Q: What surface of the target does this binder cover?

A: The target is a DUF6894 domain-containing protein from Bradyrhizobium. The binder, a nanobody, covers a helical face and the strand and loops beside it, where hydrophobic side chains lie among polar ones. All structures and binding outcomes here are model predictions, not measurements.

Q: The target sequence is: MPIFYFDLRDGDAISVDEVGMRLPGLAPARDLAMQVLNSFATQAEGNPQKSYLCEMIIEVRDEKGNVSEVTRRRPTRH

The starting nanobody is: EVQLVESGGGLVQPGGSLRLSCAASGFTFSSNDFIHWVRRAPGKGEELVARIFLDGGSTYYADSVKGRFTISADISKNTAYLQMNSLRVEDTAVYYCARTRVDLSGRTLKFYPRHWGQGTLVTVSS

Folding the sequences together gives this model.
């Protein structure tokens, strides 16, 4: 199984994943990243001090350096 | 000492069912854990079969097992499960349980290395 890295982007800052995880392809890697981002949204629910978690982006990086960006879709506000 | 112990493997006929268990000791499953089931068939590499994220219980399944296998966890029993239905000969493998912990501290995301169990053998044959 190829290795994927999950870098966390918080505005201009990036937290680089130096460990990685063996996964069977990009789709399951993106799904794992989405599972983490959904957890961030749940942690932020009802907690204004954690609202920054909803703005984070996970960059899924393969061994060749290709990057696939994963973000949560935001609900429409009025 | 951190350990994962798989159980519930055995010999079963095609079309049959088995339920695998993965009991943790030396640590407690928490909401920031991914639990993986990985299998290794003779002469083949490792295959990720299923994954659950304990925060919210969202799951992933390999296409080869979708609709037949169900991953779950009972945090109160510190145990994860793989319910395997409609088993086929090609499901014959050693099944391993693994845990990856996600840590978010100070806006830094870290994945702790996977911990692996010793495996449990599943044989599907007539």

With each chain numbered sequentially, not by an antibody scheme, what does the binder substitution F34D do in CDR1?

A: The mutant is less likely to bind, by the model. F34 lies against the target's helical L32, Q35 and V36, and with aspartate the nanobody cannot be placed reliably. A short, charged side chain probably suits this largely nonpolar patch poorly. The starting design remains the current lead.

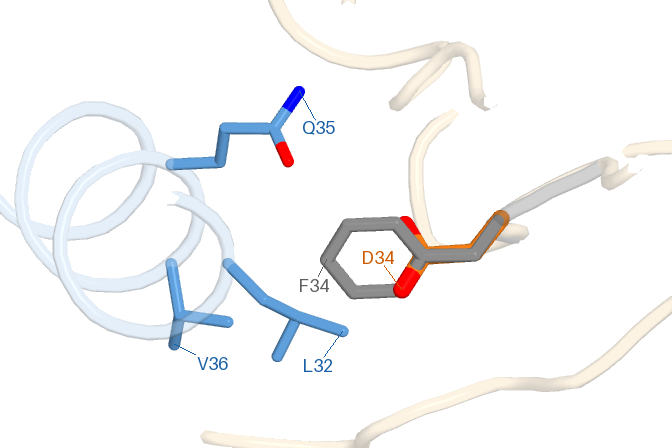
F34D overlaid on the earlier pose near target L32, Q35 and V36, with the old side chain gray, the new one orange and target residues blue. Each close-up shows one of several predicted models, with close polar atoms joined by dashes; the text goes by what most predictions agree on, which may be fewer bonds.

Q: What about R51W in CDR2 together with R107V in CDR3?

A: The pair underperforms in silico and is dropped. R51 hydrogen-bonds to target Q35 and the P28 backbone and touches L32, while R107 forms a salt bridge with target D10 and rests on Y52 and M56. The mutant's binding mode is uncertain. Lost polar bonds may be the cause, but neither substitution can be singled out.

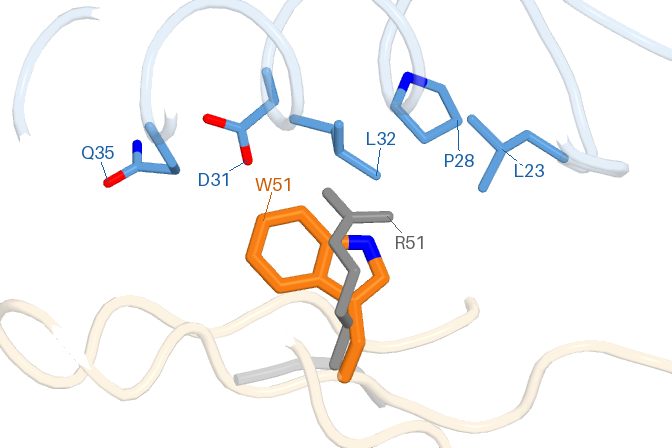
R51W beside target P28, D31, L32 and Q35.

Q: How does T100L in CDR3 fare?

A: The calculation disfavors it, so threonine stays. T100 touches M21 in a target loop, whereas the leucine mutant finds no dependable placement. There may be too little room for a longer side chain.

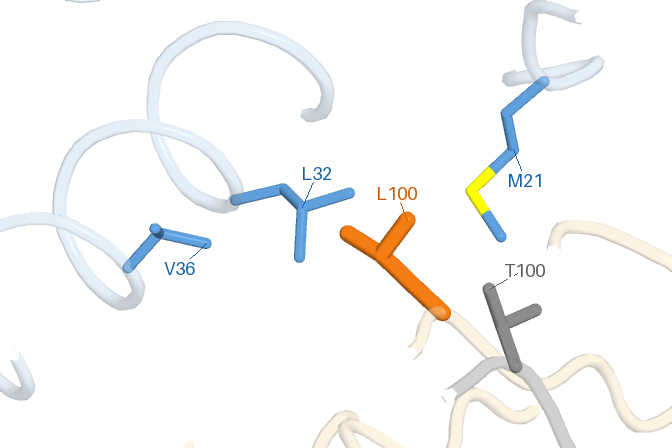
T100L with target M21, L32 and V36.

Q: And F34V combined with R114Y in CDR3?

A: The modelled interface deteriorates, and neither is kept. F34 covers target L32, Q35 and V36, and R114 hydrogen-bonds to the backbone of target R22. No trustworthy complex emerges for the mutant. Valine may cover the helix too sparsely, though tyrosine could also contribute.

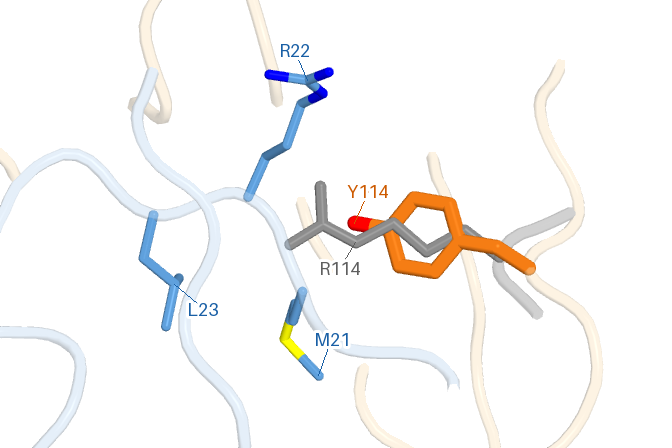
R114Y overlaid on the earlier pose near target M21, R22 and L23.

Q: What happens with G56L in CDR2?

A: It outperforms the starting design in silico and becomes the current lead. Glycine makes no consistent contact, while leucine reaches target N38 and T42. The gain plausibly comes from covering more of the helical face.

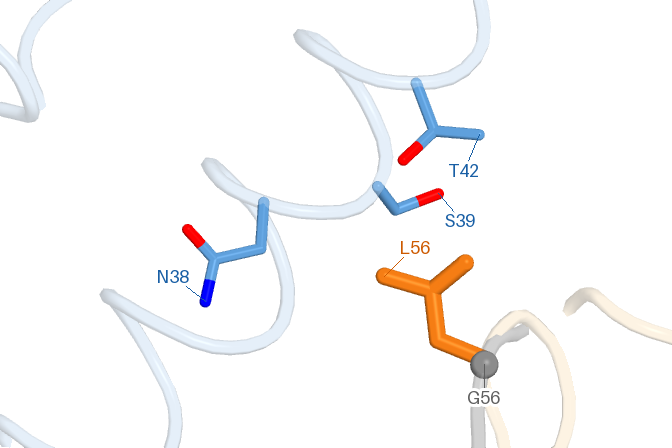
G56L beside target N38, S39 and T42.

Q: What does F111Y do in CDR3?

A: By the model, this mutant is far less likely to bind, so F111 stays. Its ring nestles among target F6, M21 and L32, and with tyrosine the docking becomes unreliable. The only addition is a hydroxyl, which suggests that this hydrophobic pocket tolerates extra polarity or length badly.

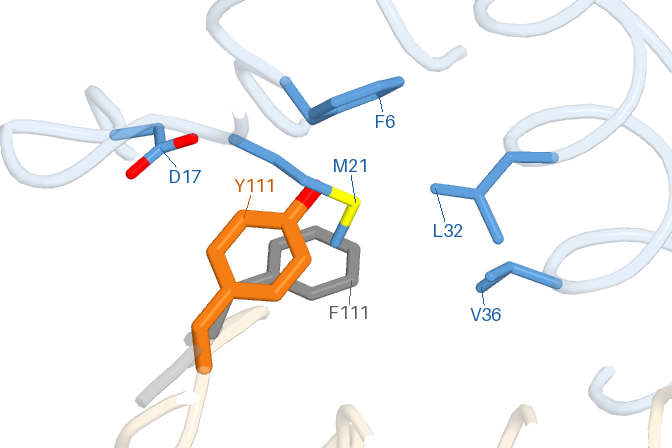
F111Y among target F6, D17, M21, L32 and V36.

Q: How about R114V?

A: The modelled interface is about as good as before, and the current lead is unchanged. R114 touches target M21 and bonds to the R22 backbone, while valine has no lasting contact. Arginine's interactions therefore seem to bring little net benefit.

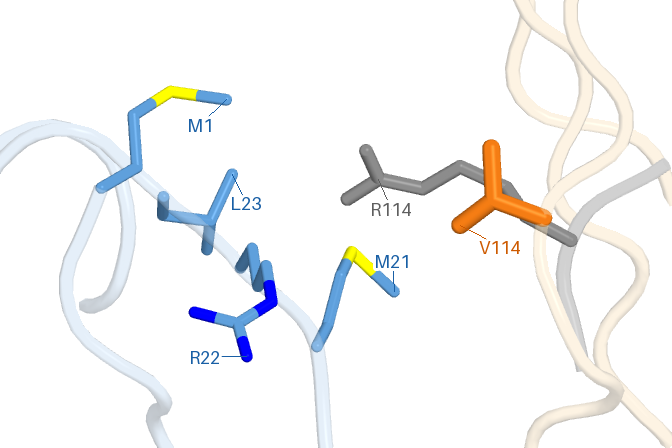
R114V near target M1, M21, R22 and L23.

Q: And next door, P113L?

A: It underperforms in silico and is set aside. P113 only grazes target V19, yet the leucine mutant has no well-defined position on the target. So light a contact hardly explains this. Proline's rigid backbone may help shape CDR3.

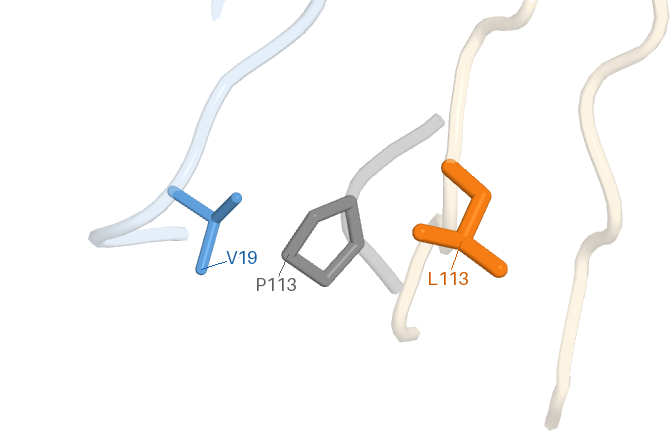
P113L beside target V19.

Q: What comes of F53L in CDR2 with V102F in CDR3?

A: The modelled interface improves, making this mutant, which retains L56, the current lead. F53 touches target Q35 and S39, whereas L53 keeps only Q35. V102 has no regular partner, but F102 reaches target V36. Elsewhere, L56 loses target N38 and L109 loses target I58. New hydrophobic packing may outweigh those losses, although this mutant alone cannot divide the credit.

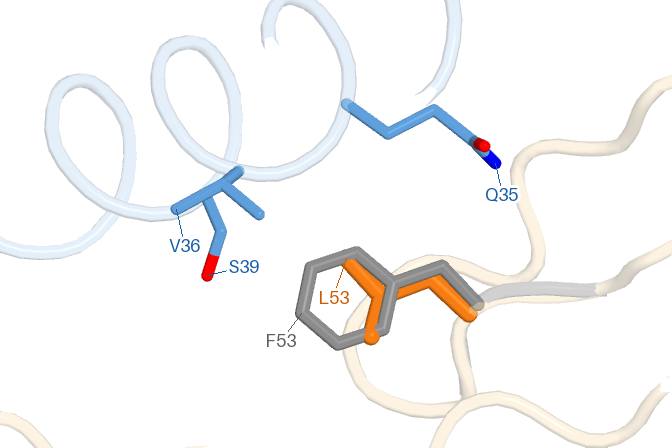
F53L with target Q35, V36 and S39.

Q: What is the effect of L104W in CDR3?

A: It is disfavored by the calculation, so leucine remains. L104 meets target F40, and tryptophan adds Y52 and L53. Binder F111 also gains target V36, but R107 stops packing against target D10. The bulky ring may disturb its neighbors, and touching more residues need not make a better interface.

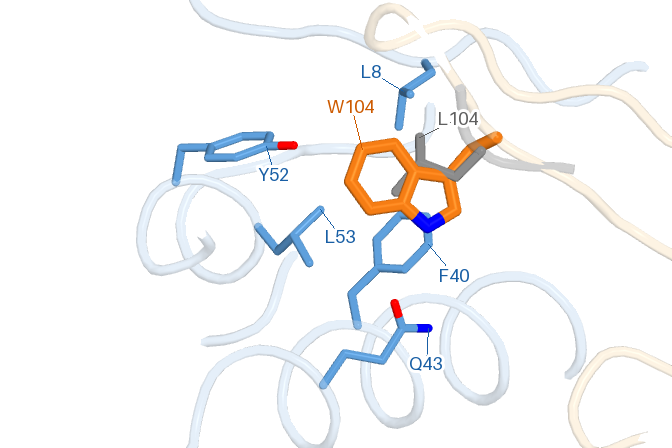
L104W among target L8, F40, Q43, Y52 and L53.

Q: What if F102V restores the original valine?

A: The modelled interface deteriorates sharply, and F102 is retained. Contact with target V36 disappears at this position, and R107 loses target D10, salt bridge included, and M56. New contacts from L56 to target N38, and from L104 to target V36 and Q43, do not compensate. This isolates F102 as important, perhaps because it both covers V36 and steadies CDR3.

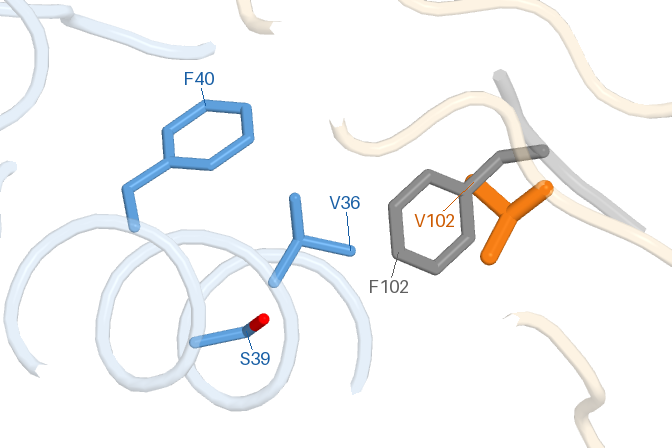
F102V near target V36, S39 and F40.

Q: And restoring CDR2 with L53F and L56G?

A: That mutant underperforms by a wide margin in silico, so both leucines stay. F53 regains target S39, but G56 gives up target T42. Hydrogen bonds to target Q35 from R51 and the S58 backbone also vanish, although S58 now packs against it. F102 is evidently not sufficient alone. The earlier G56L result points toward the loss of L56, but the substitutions are not separated here.

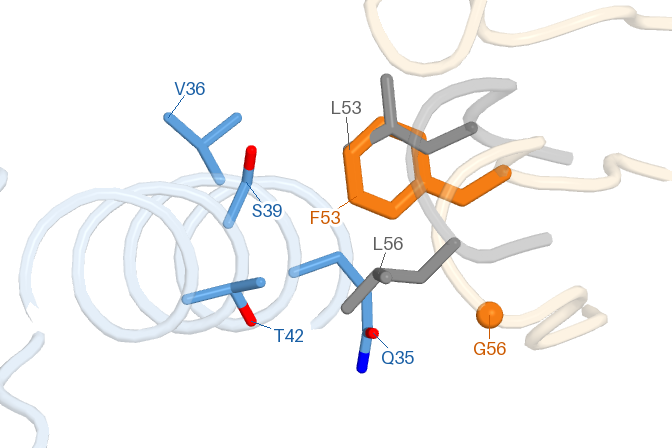
L53F and L56G with target Q35, V36, S39 and T42.

Q: How does F102E compare with the current lead?

A: The calculation strongly disfavors it, and it is discarded. Phenylalanine rests on target V36, while glutamate leaves no convincing arrangement of the complex. Together with the valine result, this suggests a need for both size and nonpolar character.

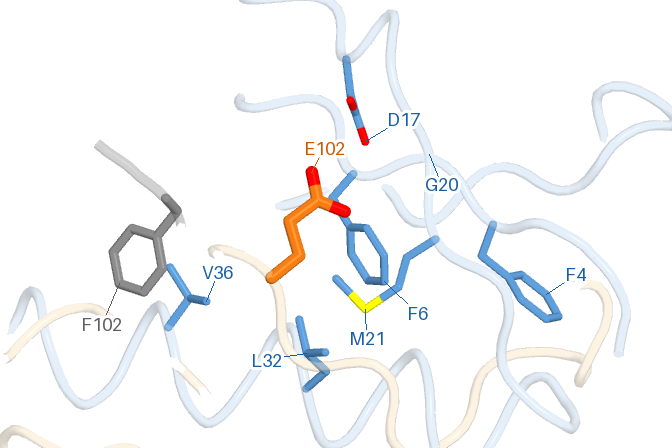
F102E overlaid on the earlier pose, with target residues including F6, M21, L32 and V36.

Q: What about R51V?

A: Binding is much less likely, by the model, so R51 stays. In the current lead it hydrogen-bonds to target Q35 and the P28 backbone, forms a salt bridge with D31 and lies against L32. The valine mutant cannot be positioned with confidence, probably because it lacks arginine's reach, charge and hydrogen-bond donors.

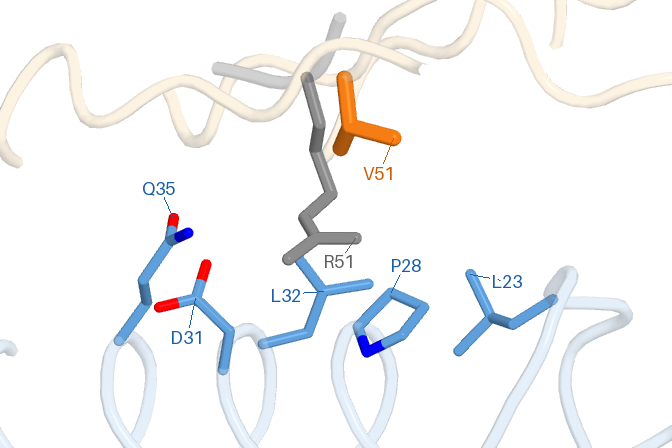
R51V beside target P28, D31, L32 and Q35.

Q: What does T100V do?

A: It underperforms in silico and is not carried forward. Valine touches target M21 as threonine does, but binder R114 loses its own contact with M21. Since valine and threonine are similar in size, crowding alone cannot explain both this and T100L. The hydroxyl may matter, though no target contact shows how.

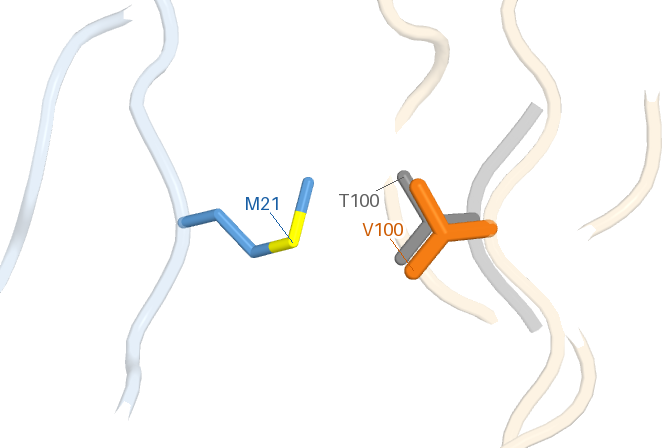
T100V against target M21.

Q: And R114Q?

A: The calculation favors it, and it becomes the current lead. Glutamine keeps the contact with target M21 and the hydrogen bond to the R22 backbone, and adds packing against R22. Binder L48 gains target P28, while D55 loses packing against target S39 but keeps its hydrogen bond. A neutral polar side chain may do better beside positively charged R22 than another arginine does. Valine also removes the charge, but sacrifices the contacts.

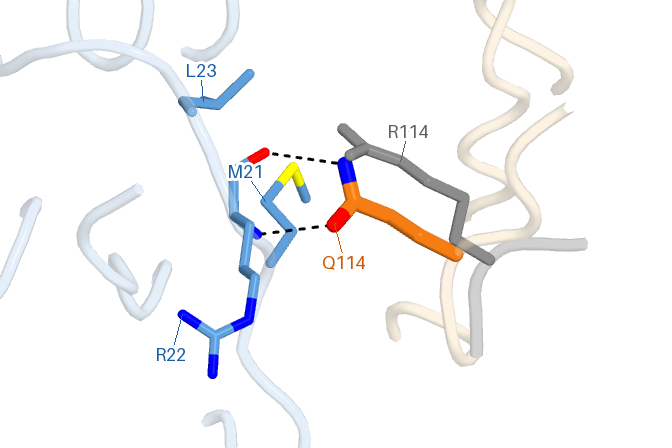
R114Q with target M21, R22 and L23.

Q: Which design is best overall?

A: The one carrying F53L, G56L, V102F and R114Q. It far outperforms the starting design in silico, although confidence in its predicted interface is only moderate.

Its sequence is: EVQLVESGGGLVQPGGSLRLSCAASGFTFSSNDFIHWVRRAPGKGEELVARILLDLGSTYYADSVKGRFTISADISKNTAYLQMNSLRVEDTAVYYCARTRFDLSGRTLKFYPQHWGQGTLVTVSS

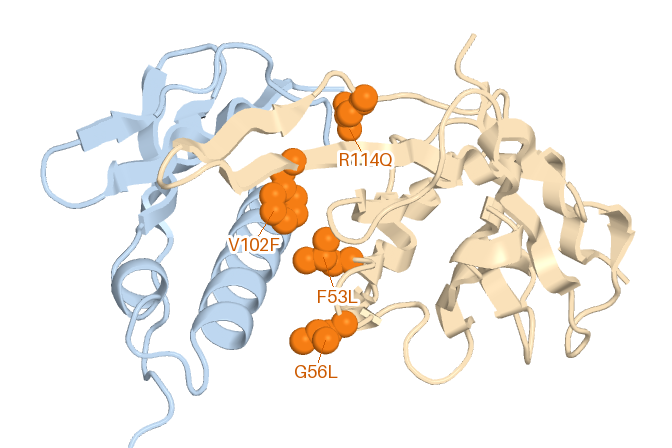
The whole final complex, with the target pale blue, the binder pale orange and side chains that differ from the start as orange spheres.

Q: So what does this target want from a binder?

A: The predictions favor an aromatic, nonpolar center: binder F34 over target L32, Q35 and V36, F102 on V36, and F111 among F6, M21 and L32. Binder L56 extends coverage to target T42, while L53 is accommodated without a separately demonstrated benefit.

Around that center, they favor well-placed polar groups. Binder R51 reaches target Q35 and the P28 backbone, T100 sits against target M21, and neutral Q114 bonds to the target's R22 backbone. Binder R107 pairs with target D10, though its contribution is never isolated.

The predictions argue against acidic residues at binder positions 34 and 102, shrinking R51 or F102 to valine, adding a hydroxyl to F111, making T100 nonpolar, enlarging L104 to tryptophan, and replacing P113 with leucine.